Scientist: The target is BamD, an outer membrane protein assembly factor from Maribacter: MRQFFVLGVLLVVFQSCSEYQKVLKKDDVKAKYDMAEKLYNEEDYKRANRLFEQIAPKYVGKPQGERVMFFLADSYFERGDYNMAGYQFERFIKSYPKSDKLAEASFIGAKSYYELSPRYSLDRDRHG

The starting minibinder is: QRLSELIEEIEEFLEKFEKRLRREAEDPDLSEEEKEFLEKMMIYAEILMKVKDELKKKKEEEEQ

The two are predicted to dock like this:
């Protein structure tokens, strides 16, 4: 019983890995965008983030550029890369100062840096 | 309603954020890396204050 379940899970994992690797290597911005959005909605932020990294430069000046840039930044935040999340949200705010997402971007960017606050004063106390 | 909730969340966070900034800025032995990090936090605090003010103005306009 458990061996059939494990084998079934392995087959699904291999198929997903193969499809992701094909899209990752393919020079097809729409396919990358569609898969990145799907992965993001499935909360696979690491894989979504990788695809958004590839396509974000190609969306500069296009209608979906704001959306892609926001999802790039948020995928860093959701995967716990607060340094990069804070940096990318700063870029979003500068690039899209009239965005309907400006308040959200500012808030998440601030939360990213709040998580990374310096701990020098605590370390200094330990050097007694 | 949603706008009011967002404004309140931002205000509550700003209070915590500014309190922590003040505490960190009083440390005289910050490294250059820590100073740069503190500067980024100050920039975000300023941005959030402006965003909060703009959201309050938007809320007032929607109520008219």
């Amino acid at each position: 019983m458990r061996q059939f379940f494990v084998l079934g899970v392995l087959l699904v994992v291999f198929q997903s890995c193969s499809e992701y690797q094909k899209v990752l290597k393919k020079d097809d911005v729409k396919a990358k965008y569609d898969m990145a959005e799907k992965l993001y909605n499935e909360e696979d932020y690491k894989r979504a983030n990788r695809l958004f990294e590839q396509i974000a430069p190609k969306y500069v000046g296009k209608p979906q550029g704001e959306r892609v840039m926001f999802f790039l930044a948020d995928s860093y935040f959701e995967r716990g890369d607060y340094n990069m999340a804070g940096y990318q949200f700063e870029r979003f705010i500068k690039s899209y100062p009239k965005s309907d997402k400006l308040a959200e971007a500012s808030f998440i960017g601030a939360k990213s840096y709040y998580e990374l606050s310096p701990r020098y004063s605590l370390d200094r106390d330990r050097h007694g | 309603q949603r706008l009011s909730e967002l404004i309140e969340e931002i205000e509550e966070f700003l209070e915590k954020f500014e309190k922590r900034l003040r505490r960190e800025a009083e440390d005289p032995d910050l490294s250059e890396e820590e100073k740069e990090f503190l500067e980024k936090m100050m920039i975000y605090a300023e941005i959030l204050m402006k965003v909060k003010d703009e959201l309050k103005k938007k809320k007032e306009e929607e109520e008219q």

All structures and outcomes here are computed by prediction, not measured.

Could you check whether F13L/Y44F gives the target a stronger partner than the starting template?

Colleague: No, an equivalent one, as predicted. On the binder's first helix, Leu13 covers the target's Phe107, Ala110, Lys111 and Tyr114, just as phenylalanine does. On its second, Phe44 lacks tyrosine's hydroxyl and gives up hydrogen bonds to the target's Gly86 and Glu90 backbone, but stays against Gly109 and Ala110. The template stands.

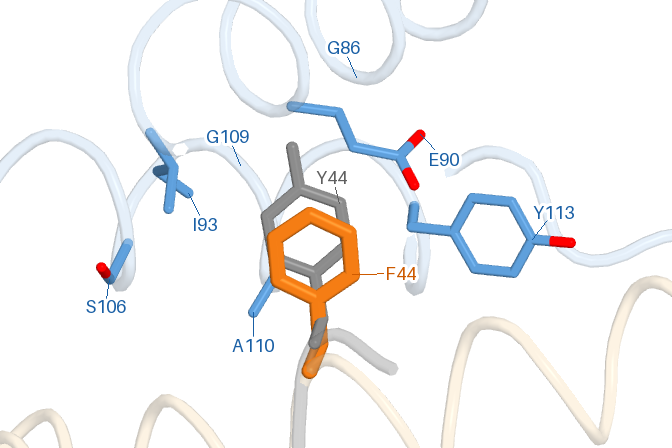
Y44F near the target's Gly86, Glu90, Gly109 and Ala110, with the old side chain gray, the new one orange and target residues blue. Each close-up shows one of several predicted models, with close polar atoms joined by dashes; only those that persist from model to model count as bonds in the text.

Scientist: Should I prioritize F13N/Y44F when choosing which binders to make?

Colleague: No, deprioritize it; predicted binding falls. Asn13 keeps only the target's Phe107, letting go of Ala110, Lys111 and Tyr114. Since the previous step shares Y44F, the difference lies at binder position 13, where a small polar amide probably covers this patch less well than leucine.

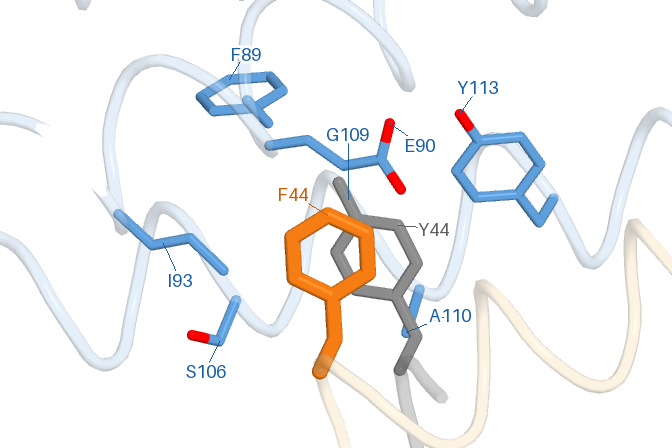
Y44F among the target's Phe89, Ile93, Ser106 and Tyr113.

Scientist: What does R20S/M41H do to the binder's affinity?

Colleague: Lowers it, in the model. The binder's Arg20, on the first helix, lies against the target's Tyr114 and hydrogen-bonds to its backbone and to Ser117; serine only grazes Tyr114. On the second helix, His41 gains a hydrogen bond to the target's Tyr113 backbone. Lost reach may outweigh that gain, though either swap could be responsible.

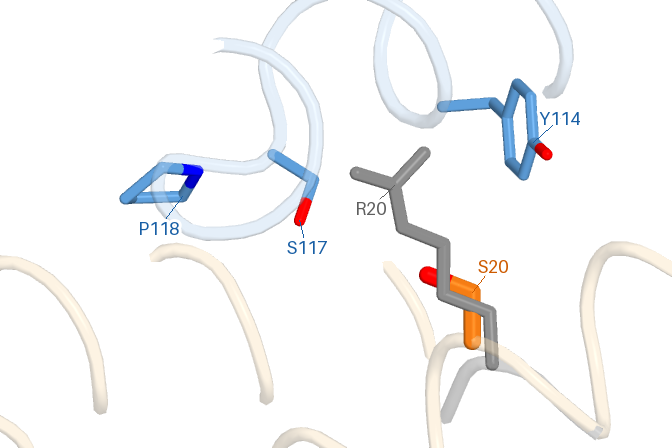
R20S beside the target's Tyr114, Ser117 and Pro118.

Scientist: Does K16F/L48E make a stronger partner?

Colleague: No, a far weaker one is predicted, and the binder can't be placed reliably. In the template, its Lys16 only brushes the target's Tyr114, while its Leu48 rests against Ser106 and Phe107. Burying a charge in place of that leucine is plausibly costly, but the swaps aren't separated.

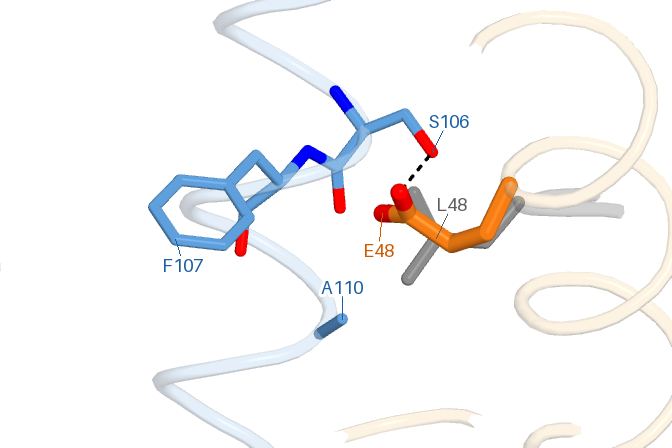
L48E with the target's Ser106, Phe107 and Ala110.

Scientist: Should I prioritize I10F/L55E?

Colleague: No; expected binding falls sharply, again without a trustworthy bound structure. The binder's Ile10 normally meets the target's Phe107, and its Leu55, late in the second helix, meets Ala103. A bulky ring might crowd the former site, and a carboxylate is a poor match for alanine's methyl group.

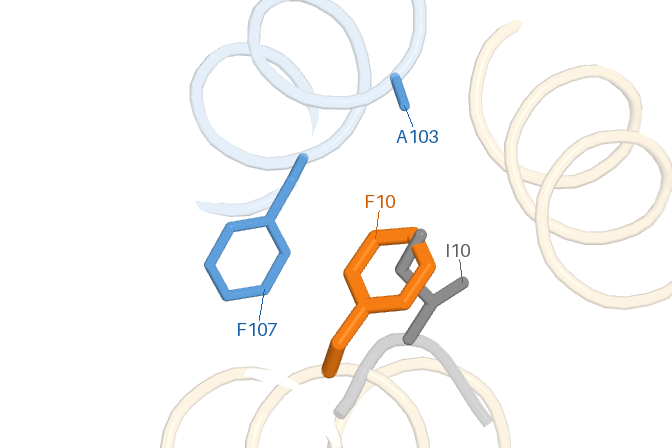
I10F near the target's Ala103 and Phe107.

Scientist: What does F13V/F37Q do to affinity?

Colleague: Lowers it, by prediction. The binder's Val13 reaches only the target's Phe107, as asparagine did, suggesting that this position needs length as well as hydrophobicity. On the second helix, Phe37 covers the target's Tyr113, Leu116, Ser117 and Pro118, whereas polar Gln37 merely skims Leu116 and Ser117.

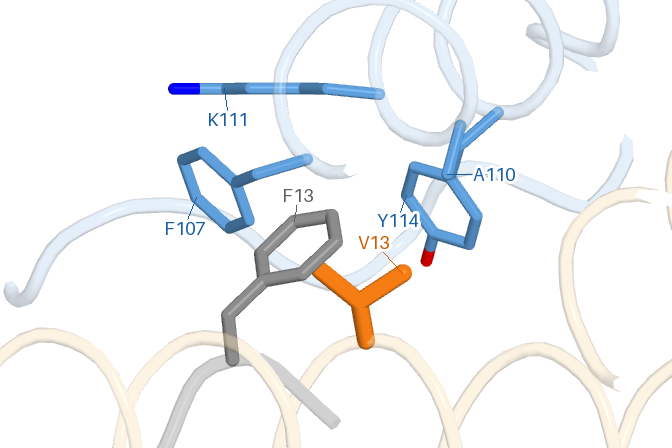
F13V facing the target's Phe107, Ala110, Lys111 and Tyr114.

Scientist: Could you check whether F17Q/K40A makes a stronger partner?

Colleague: No, a weaker one in the model. The binder's Gln17 still touches the target's Tyr114, but offers less nonpolar surface than phenylalanine. Shortening the binder's Lys40 removes its salt bridge to the target's Glu90 and its contact with Tyr113. Its Arg20 also slips off the target's Tyr114, so several losses could contribute.

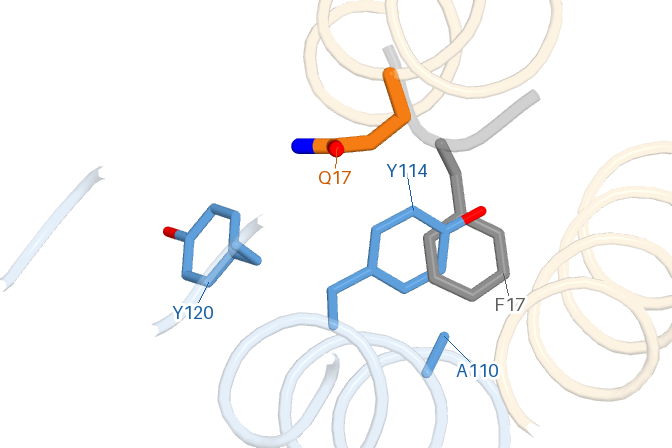
F17Q near the target's Ala110, Tyr114 and Tyr120.

Scientist: Is R20M/E54W worth prioritizing?

Colleague: No particular reason; predicted binding is about unchanged, so the template stays. The binder's Met20 forfeits arginine's hydrogen bonds yet lies along the target's Tyr114 and Ser117. Position 54 makes no lasting contact as either residue. Alongside the serine result, this suggests length matters more than charge at binder position 20.

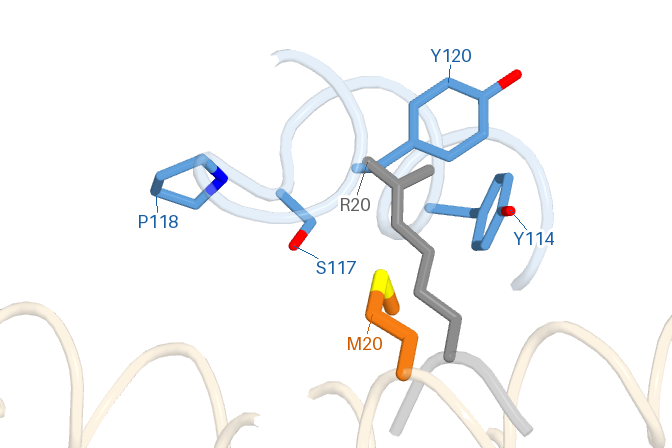
R20M alongside the target's Tyr114, Ser117 and Pro118.

Scientist: What does R23Q/E34N do to affinity?

Colleague: Raises it, according to the prediction, and this becomes the template. Binder position 23, on the first helix, has no persistent target contact before or after, and Asn34, on the second, loses glutamate's contact with the target's Pro118. Elsewhere, the binder's Phe17 gains the target's Ala110, and its Arg20 hydrogen-bonds to Tyr114's side chain instead of the backbone. The swapped residues' own contacts don't explain the gain.

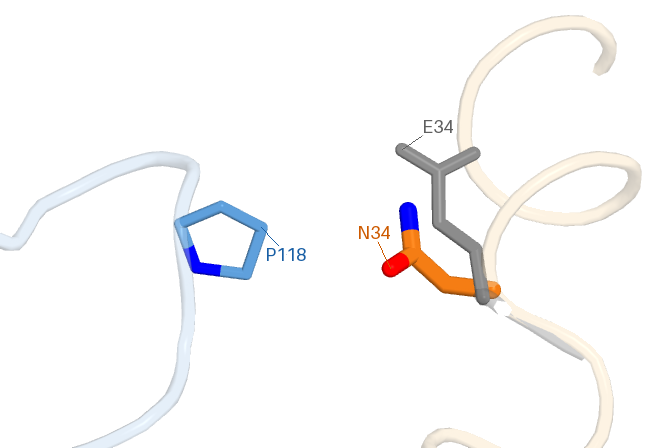
E34N by the target's Pro118, with the old binder laid onto the new pose.

Scientist: Does E9D/Y44F make a stronger partner than this new template?

Colleague: No, an equivalent one is expected, so neither swap is kept. The binder's shorter Asp9 still touches the target's Phe107. Its Phe44 trades backbone hydrogen bonds for contact with the target's Ile93 and Ser106, possibly an even exchange.

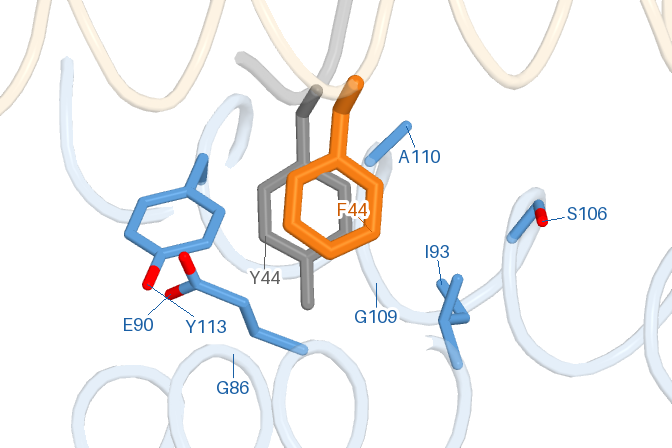
Y44F with the target's Gly86, Glu90, Ile93 and Ser106.

Scientist: Should I prioritize K16F/D27I?

Colleague: No, deprioritize it; modelled binding falls. The binder's Phe16 meets the target's Tyr114, as Lys16 now does, and position 27, in the binder's loop, has no regular contact either way. The binder's Phe17 leaves the target's Ala110, and its Tyr44 loses the hydrogen bond to Glu90's backbone. A shifted fit may be the cause.

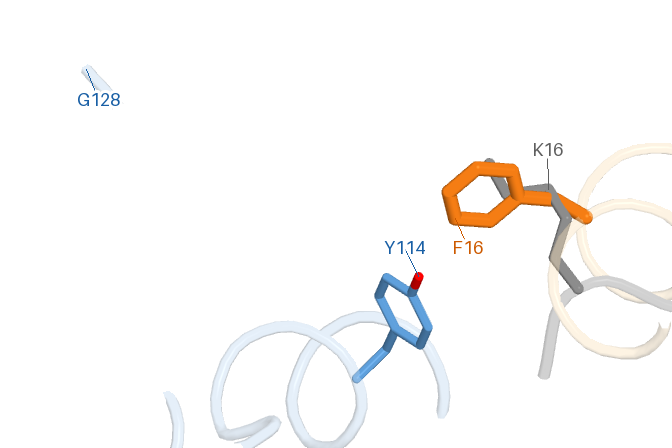
K16F near the target's Tyr114 and Gly128.

Scientist: What does E24M/Y44F do to affinity?

Colleague: Raises it in the prediction, and both swaps enter the template. Late in the binder's first helix, Glu24 hardly reaches the target's Ser117 and Pro118; Met24 settles against both and Tyr120. The binder's Arg20 adds a hydrogen bond to the target's Pro118 backbone, though it also nears positively charged Arg119. Phe44 repeats its earlier trade. As Y44F has brought no gain in other pairings, methionine's flexible, nonpolar fit against this target loop is the likelier source, though it isn't tested alone.

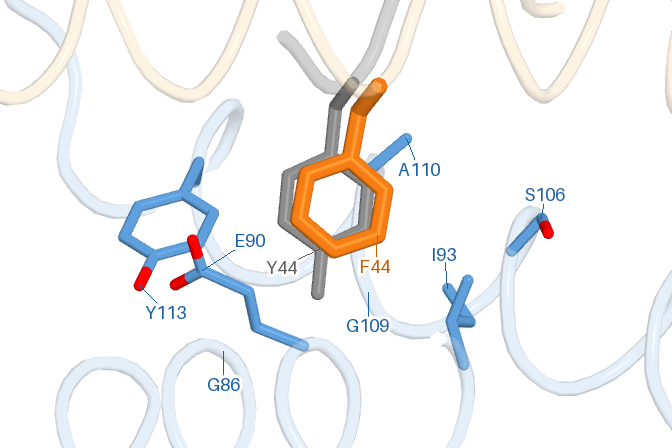
Y44F amid the target's Glu90, Ile93, Gly109 and Tyr113.

Scientist: Could you check whether I10M/L48I makes a stronger partner?

Colleague: No, it's predicted to be weaker. The binder's Met10 retains the target's Phe107, while its Ile48 keeps Ser106 but exchanges Phe107 for Ala110. Both swaps preserve hydrophobicity, so shape may matter: isoleucine branches closer to the backbone than leucine. The contacts don't settle which swap costs more.

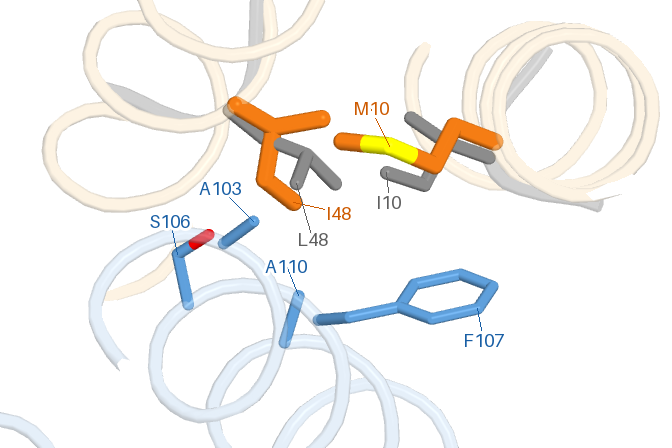
L48I and I10M around the target's Ala103, Ser106, Phe107 and Ala110.

Scientist: Should I prioritize E9D/F17M?

Colleague: No particular reason; expected binding is much the same, and the template stays. The binder's Asp9 again keeps the target's Phe107. Its Met17 holds Ala110 but releases Tyr114, which the binder's Met41 picks up. A sizeable nonpolar side chain seems adequate at 17, even without a ring.

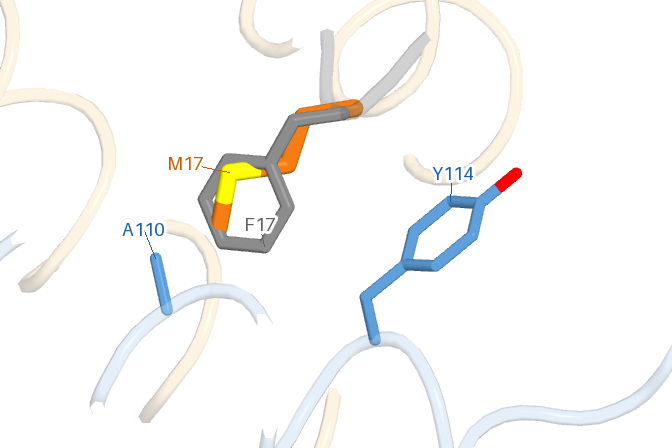
F17M beside the target's Ala110 and Tyr114.

Scientist: What does F17K/L55S do to affinity?

Colleague: Lowers it greatly, as modelled. The binder's Lys17 keeps the target's Tyr114 but loses Ala110, and its Ser55 no longer reaches Ala103. Every polar replacement so far at either position belongs to a design predicted to be weaker, which suggests both need nonpolar bulk, although each has come with another swap.

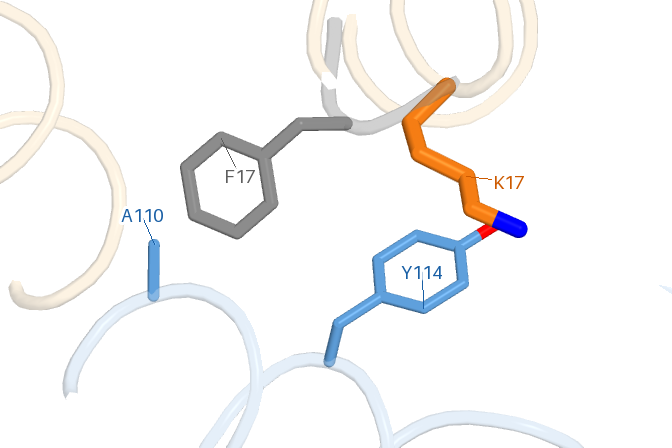
F17K next to the target's Ala110 and Tyr114.

Scientist: Does F13L/F37V give the target a stronger partner?

Colleague: Yes, a stronger one is predicted, and it becomes the template. The binder's Leu13 preserves contact with the target's Phe107, Ala110, Lys111 and Tyr114. Its Val37 keeps Leu116 and exchanges Tyr113 for Ser117. Meanwhile, the binder's Met41 gains the target's Tyr114, and its Leu48 gains Ala110. Smaller hydrophobic side chains may let the helices seat better, but neither swap can take the credit alone.

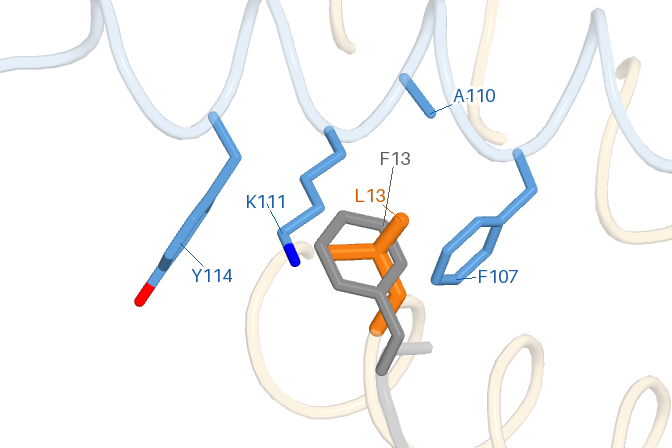
F13L against the target's Phe107, Ala110, Lys111 and Tyr114.

Scientist: Which design comes out best overall?

Colleague: That one, carrying F13L/R23Q/E24M/E34N/F37V/Y44F. Its predicted binding is far better than the start's, with a confidently modelled interface. Its sequence is: QRLSELIEEIEELLEKFEKRLRQMAEDPDLSEENKEVLEKMMIFAEILMKVKDELKKKKEEEEQ

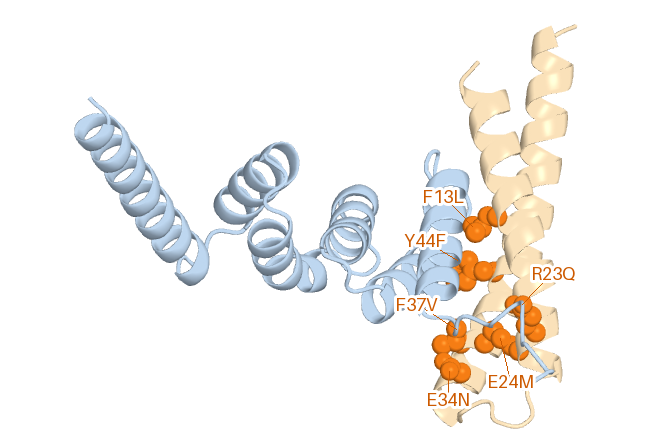
The whole final complex, with the target pale blue, the binder pale orange and side chains that differ from the start as orange spheres.

Scientist: So what does this target want from a binder?

Colleague: The predictions favor broad nonpolar coverage of the target's helix from Ala103 to Leu116, extending onto the loop from Ser117 to Tyr120. On the binder's first helix, that means leucine or phenylalanine at 13, phenylalanine or methionine at 17, a long side chain at 20, and methionine at 24 against the loop. On the second, they favor valine at 37, lysine at 40 opposite the target's Glu90, an aromatic ring at 44 over the target's Gly109 and Ala110, and leucines at 48 and 55. The neutral pair Gln23 and Asn34 is favored too, for unclear reasons.

They argue against short side chains at binder positions 13 and 20, and polar or charged ones at 17, 37, 48 and 55. Designs that replace the binder's Ile10, Lys16 or Lys40 also fare worse. Because the swaps come in pairs, these preferences for individual positions remain inferences.